Q: The target is nucleoside 2-deoxyribosyltransferase from an Actinomycetes bacterium: MAERDEVARARALFHSSYCRRMSRVYLAGPPYAEEYRRRADALVRELGWEPVDPMRRDFRAQTEGHEAEIVDGDLAEIDSCDAVLAAFASPDEGTAMEAWYAHSLGKRVVAYTGGTPPHPWTVYVSDAVHADLERAVRALARR

The starting binder is a nanobody: EVQLVESGGGVVQPGGSLRLSCVASRIISDIKLMAWYRQTPGNQRDWLATIVTESDKLYADSVKGRFTVSRDNAKNTVYLQMNSLRPEDTALYYCRDIRRQYWGQGTLVTVSS

A model of the two together, with the target as the first chain:
């Protein structure tokens, strides 16, 4: 009796909550790629998604002696997101590691290349690969 | 072997409070990067809160100001204090060890008048 009542309430909440939750995407890319981050933020918001930009947290940390905290924070933010948008227009070790991490968790990974031929690892870990940023952002909602 | 065990779920009225506990097995001797999620039927797990350090905690907008994550390293335990509960908080609540990628079994929270 009580268990069936709990299931019925969960189903009612399921319909309401599911229709209203905003999807979240982590913006991976070189730390100081400001134009990419600005453009991606705007396009993601237009898609109706919440952009999660790790560079907001970098102002809090002095890098020397805080590397583990910085990385842990980035992993936590990826873990909290539904997808990762990863900029591979220029090489960045952190971006590659973050894309692999998201892939290993089964999260959607979309690569933005800016026209740079993608590394085999980029292709392997990504659910979609696009040279154009707007197309990459739109691919977050696909499939 | 079970690595994380959640407890403290139950039935509570709207506006009420609950404290969830997640006890890590002694195999997990260092609970650093821990999170809480919740799940309703047919949906993916939704992230709620993460404790990175004692001074660095992250919260989803839907629970910010109502939920507080904390940890007691001596007891190898992470807590989720849930206040001002609403019917939409009804879900199965999971503890997660982010670094080791472990999930607990879940504890059910039902908010109903």

How does it sit?

A: It lies along an acidic helical stretch of the target. Binder Leu33 and Arg99 meet target Asp72, while binder Tyr37, Arg96 and Ile98 gather around target Asp79. Framework Asp46 and Trp47 reach target Arg21 and Arg24, respectively. Numbering is sequential along each chain, not by an antibody scheme. All structures and outcomes here come from computation, not experiment.

Q: Does L33F/R99A compromise predicted binding relative to the starting design?

A: Yes, severely. Leu33 in CDR1 rests against target Asp72, and Arg99 in CDR3 forms a salt bridge with it. The mutant has no reliable pose. Added bulk, lost charge or both could be responsible.

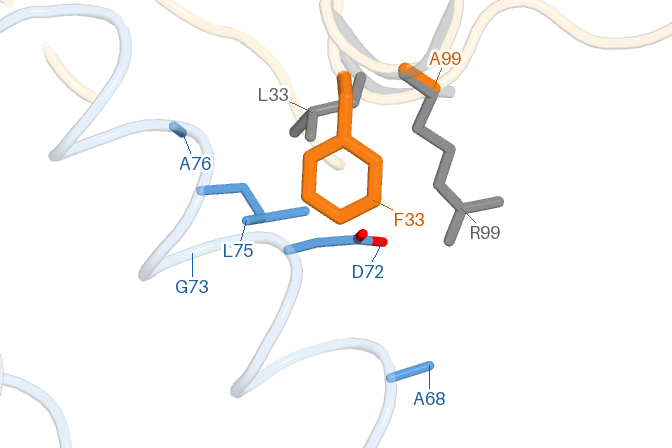
L33F/R99A overlaid on the earlier pose near target Asp72, with old side chains gray, new ones orange and target residues blue. Each close-up shows one of several predicted models, with close polar atoms joined by dashes; the description keeps to bonds found in a majority of the models.

Q: Should T53S bind worse than the starting design?

A: No, it is predicted to bind about the same. This CDR2 residue trades packing against target Glu69 for a hydrogen bond to it, apparently an even exchange. The substitution is not kept.

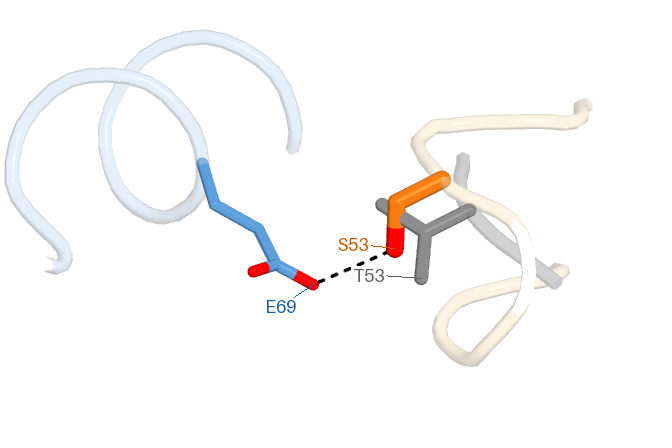
T53S beside target Glu69.

Q: Can I order T53S/Q101R without expecting to lose binding?

A: Yes, predicted binding improves, and this becomes the current lead. Ser53 again hydrogen-bonds to target Glu69. In CDR3, Gln101 only lies against target Leu105, whereas the longer Arg101 keeps that contact and hydrogen-bonds to target Ser104, including its backbone. Since T53S alone is neutral, the arginine probably supplies the gain.

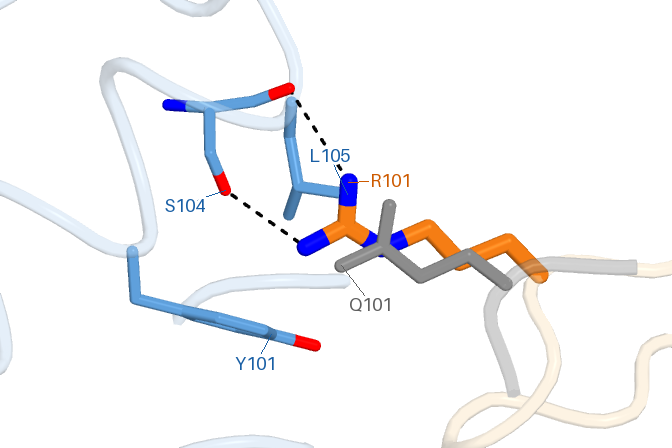
Q101R beside target Tyr101, Ser104 and Leu105.

Q: How does R96T affect predicted recognition?

A: It suffers greatly. Arg96 in CDR3 lies against target Asp79 and forms a salt bridge with it. Threonine is short and uncharged, and no dependable pose remains, suggesting that this pairing anchors the binder.

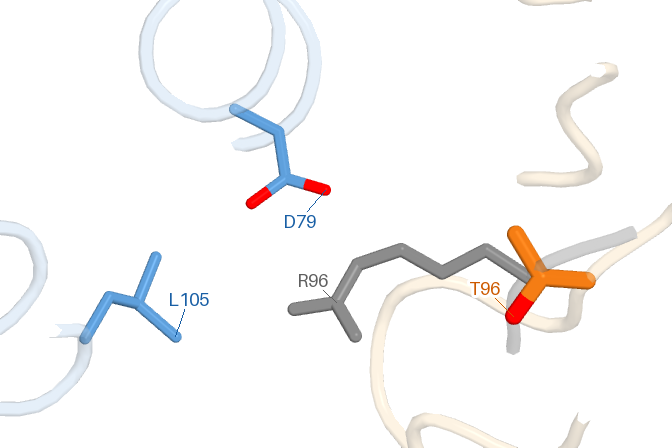
R96T near target Asp79 and Leu105.

Q: Does S53R/L58H make a better or a worse binder?

A: A worse one, by prediction. In CDR2, Arg53 exchanges serine's hydrogen bond for packing on target Ala68 and Glu69 and a salt bridge to Asp72. Binder Leu58 grazes target Arg57, Gly73, Ala76 and Glu77, but His58 makes no lasting contact. The pose shifts, and binder Asp56 loses its salt bridge to target Arg57. Neither substitution can be blamed separately.

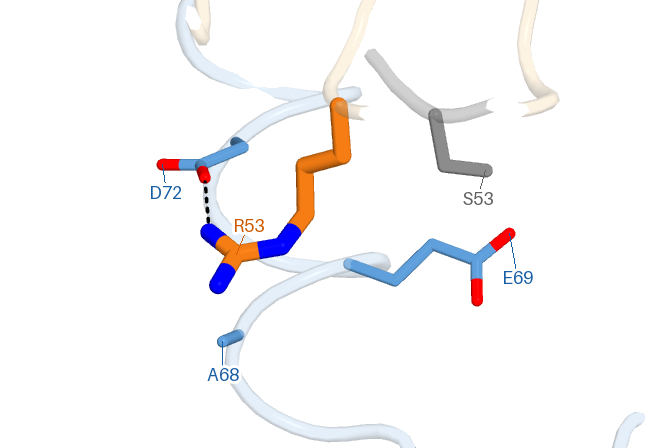
S53R beside target Ala68, Glu69 and Asp72.

Q: Does L33R/I98L weaken modelled binding relative to the current lead?

A: Yes, drastically. Binder Leu33 contacts target Asp72, and Ile98 in CDR3 covers target Ala76 and Asp79. Arginine might seem a good partner for Asp72, yet no convincing pose emerges. Either new side chain may be the wrong shape.

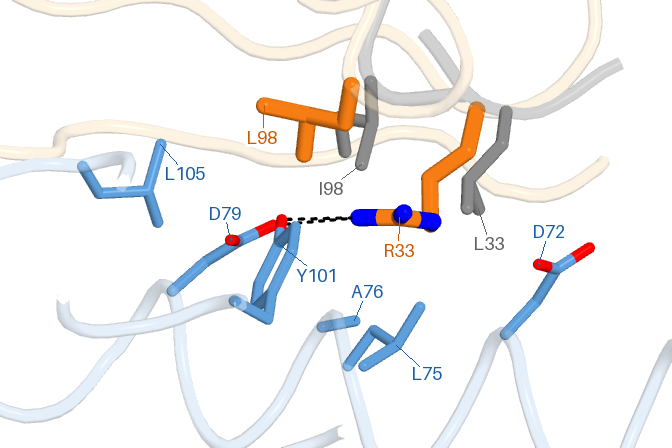
L33R/I98L near target Asp72, Ala76 and Asp79.

Q: Should L33I bind worse than the current lead?

A: Yes, far worse in the prediction. Isoleucine matches leucine in size and hydrophobicity but branches closer to the backbone, and the pose becomes uncertain. The fit against target Asp72 seems to depend on leucine's exact shape.

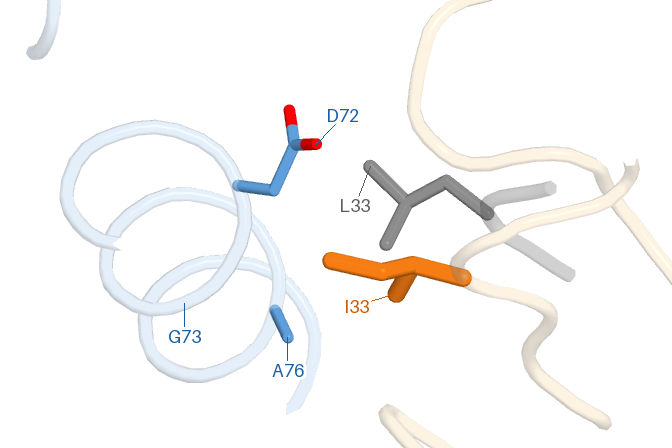
L33I near target Asp72, Gly73 and Ala76.

Q: Can I order L58F and expect binding to hold?

A: No, predicted binding drops sharply. Binder Leu58 only brushes the target around Gly73 and Ala76, yet phenylalanine leaves no reliable pose. Given the histidine mutant too, there may be little room for a ring here.

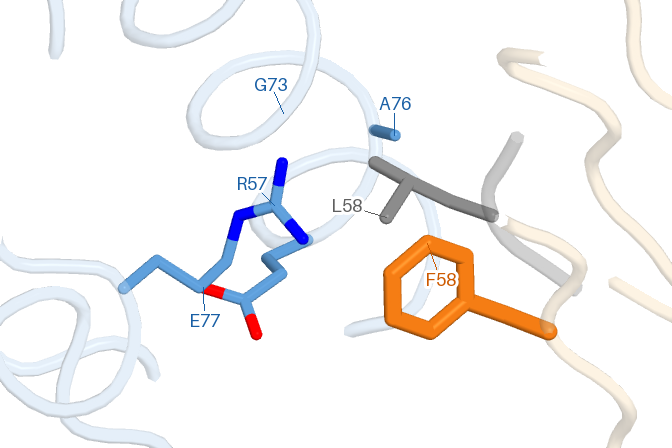
L58F near target Arg57, Gly73, Ala76 and Glu77.

Q: What does S55G/D56A do to predicted recognition?

A: It looks essentially the same, so the current lead stays. In CDR2, Ser55 skims target Glu69, while Asp56 pairs with target Arg57 but sits near the like-charged Glu69. Neither replacement holds a contact. The pose shifts: binder Ser53 moves its hydrogen bond from Glu69 to Asp72, binder Glu54 meets Glu69, and binder Val52 leaves Asp72. Relief from repulsion may offset the lost salt bridge.

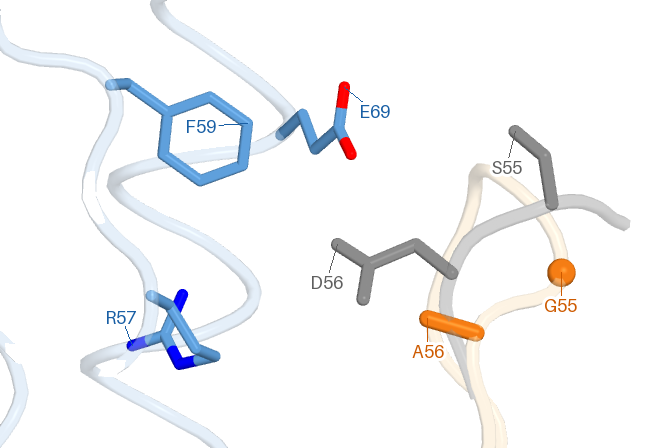
S55G/D56A near target Arg57, Phe59 and Glu69.

Q: Is V52T/S53R a better or a worse binder?

A: It is predicted to be much worse. In CDR2, Val52 sits against target Asp72 and Gly73, and Ser53 bonds to Glu69. The mutant has no trustworthy pose. Threonine may bury a hydroxyl where a methyl fits, though its effect cannot be separated from the arginine's.

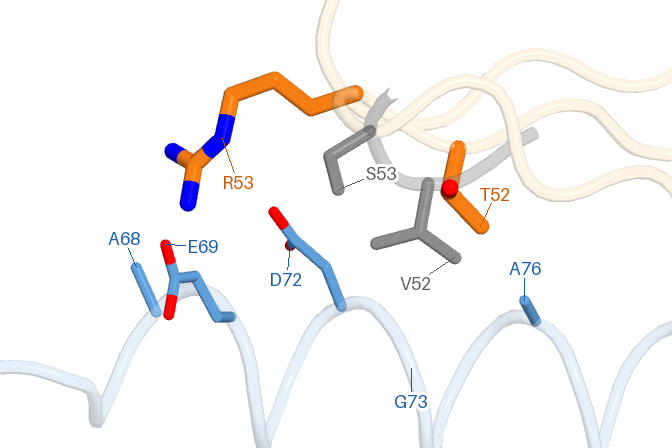
V52T/S53R near target Glu69, Asp72 and Gly73.

Q: Does R96Y/I98F compromise predicted binding?

A: Yes, heavily. Two aromatic rings replace the CDR3 residues that meet target Ala76 and Asp79, and the binder finds no clear placement. Losing Arg96's charge could suffice, as R96T suggests, and crowding may add to it.

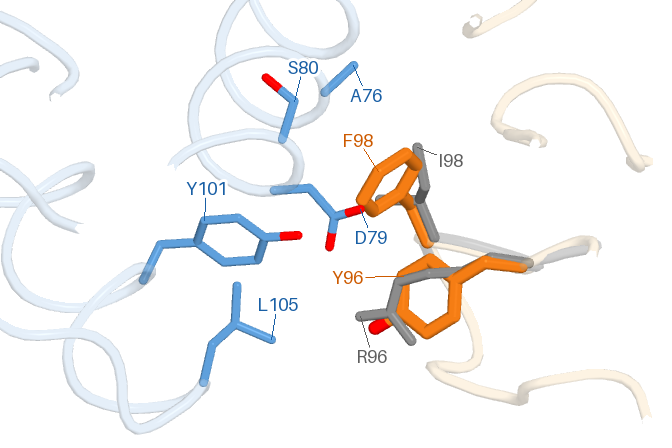
R96Y/I98F overlaid on the earlier pose near target Ala76 and Asp79.

Q: Should L33W/I98L bind worse than the current lead?

A: Yes, predicted binding is far weaker, with no credible pose. Tryptophan is much larger than the leucine against target Asp72, and Leu98 reshapes the side chain over target Ala76 and Asp79. This fits a strict shape requirement at binder position 33, though either substitution could contribute.

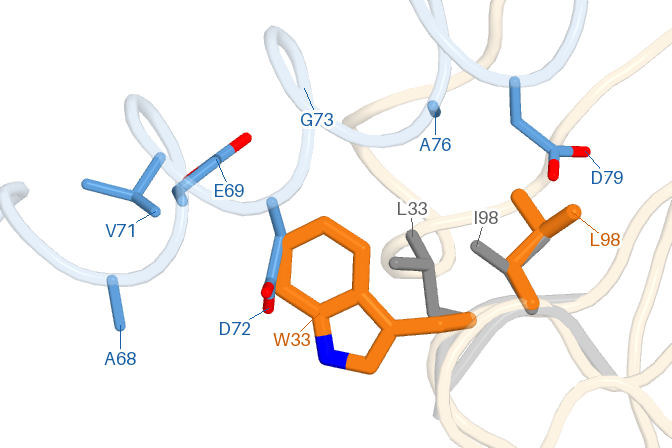
L33W/I98L overlaid on the earlier pose near target Asp72, Ala76 and Asp79.

Q: Can I order R100H without expecting a loss?

A: Yes, binding is predicted to improve, and it joins T53S/Q101R in the current lead. Neither arginine nor histidine at this CDR3 position touches the target consistently, so the contacts do not explain the gain.

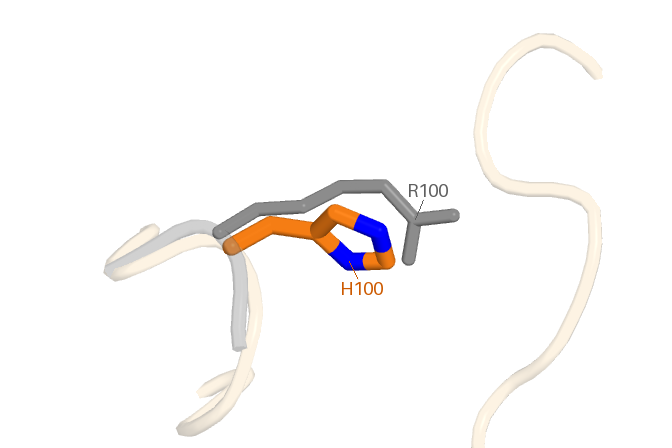
R100H, with no target residue close enough to draw.

Q: How does S53R/D56L affect predicted recognition?

A: It improves greatly, and both substitutions enter the current lead. Binder Arg53 gives up serine's hydrogen bond, stretches along target Ala68, Glu69 and Asp72, and forms a salt bridge with Asp72. Binder Leu56 replaces the salt bridge to target Arg57 with packing and removes a negative charge near Glu69. Both plausibly suit this acidic helix, but neither appears alone, and Arg53 fares poorly beside His58 or Thr52, so the credit goes to the pair.

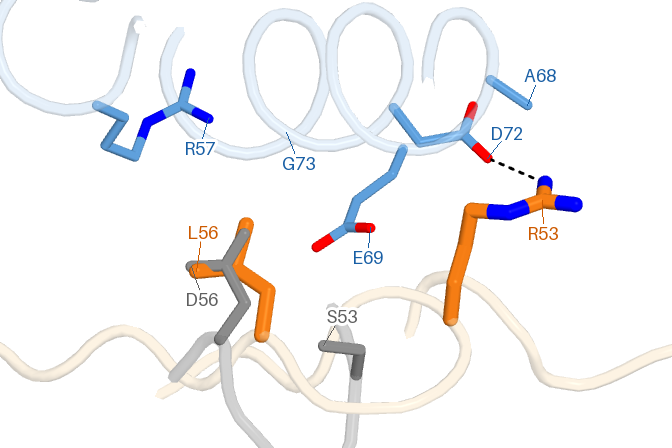
S53R/D56L beside target Arg57, Ala68, Glu69 and Asp72.

Q: Does I31L/K57L make a better or a worse binder?

A: Neither; predicted binding stays comparable, and the pair is not kept. Binder positions 31 in CDR1 and 57 in CDR2 make no persistent target contact before or after, which fits the lack of effect.

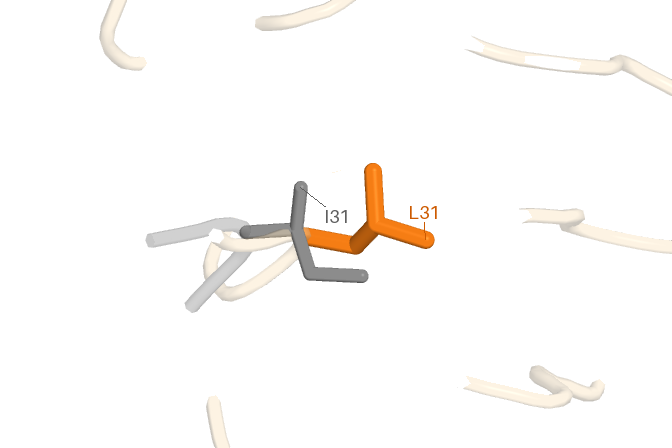
I31L, with no target residue near enough to show.

Q: Does R53S/R101M compromise predicted binding relative to the current lead?

A: Yes, by a wide margin. Binder Ser53 just grazes target Glu69, forfeiting arginine's packing and its salt bridge to Asp72. Binder Met101 still touches target Leu105 but loses the hydrogen bonds to Ser104. These polar contacts probably matter, though their shares are unknown.

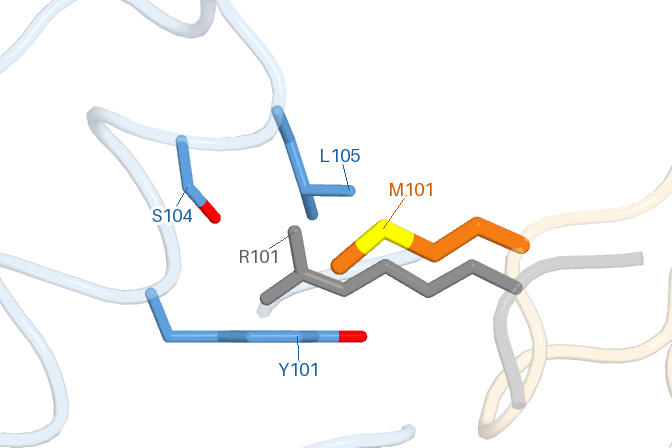
R101M beside target Tyr101, Ser104 and Leu105.

Q: Should T50I/R96Y bind worse than the current lead?

A: Yes, much worse in the prediction, with no settled pose. Thr50 in CDR2 only lightly contacts target Ala76, while tyrosine cannot reproduce Arg96's salt bridge to target Asp79. That loss is the likelier cause, although isoleucine's effect is not isolated.

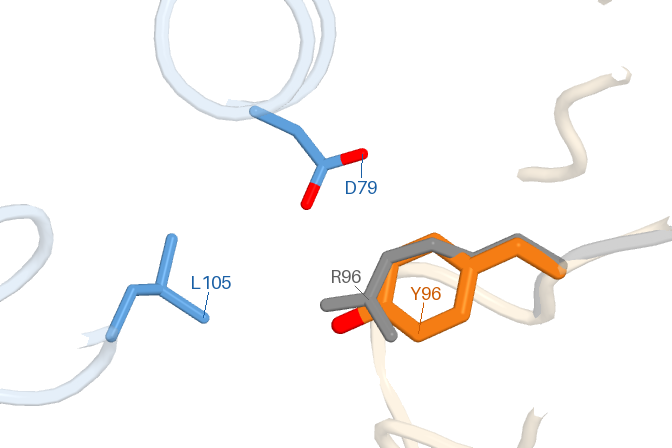
R96Y overlaid on the earlier pose near target Asp79 and Leu105.

Q: Which design is best overall?

A: The one carrying T53R/D56L/R100H/Q101R relative to the start. It has a confidently modelled interface and is predicted to bind far better than the starting design: EVQLVESGGGVVQPGGSLRLSCVASRIISDIKLMAWYRQTPGNQRDWLATIVRESLKLYADSVKGRFTVSRDNAKNTVYLQMNSLRPEDTALYYCRDIRHRYWGQGTLVTVSS

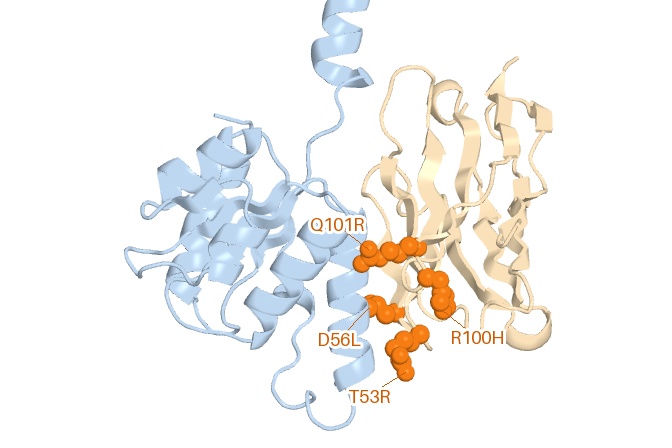
The final complex, with the target pale blue, the binder pale orange and side chains that differ from the start as orange spheres.

Q: What does this target want from a binder?

A: The predictions favor positive charge facing its aspartates: binder Arg96 at Asp79, and Arg99 and Arg53 at Asp72, with Arg53 accompanied by Leu56 against target Arg57. Binder position 101 benefits from a long hydrogen-bond donor reaching target Ser104, and histidine is preferred at 100 for unclear reasons.

Around these, they favor closely fitting aliphatic side chains: binder Leu33 and Leu58, and probably Val52 and Ile98, which change only alongside other substitutions. Framework Tyr37, Asp46 and Trp47 also carry contacts, but their importance is untested. The predictions argue against removing the charge at binder position 96, putting a ring at 58, or reshaping Leu33, even to isoleucine.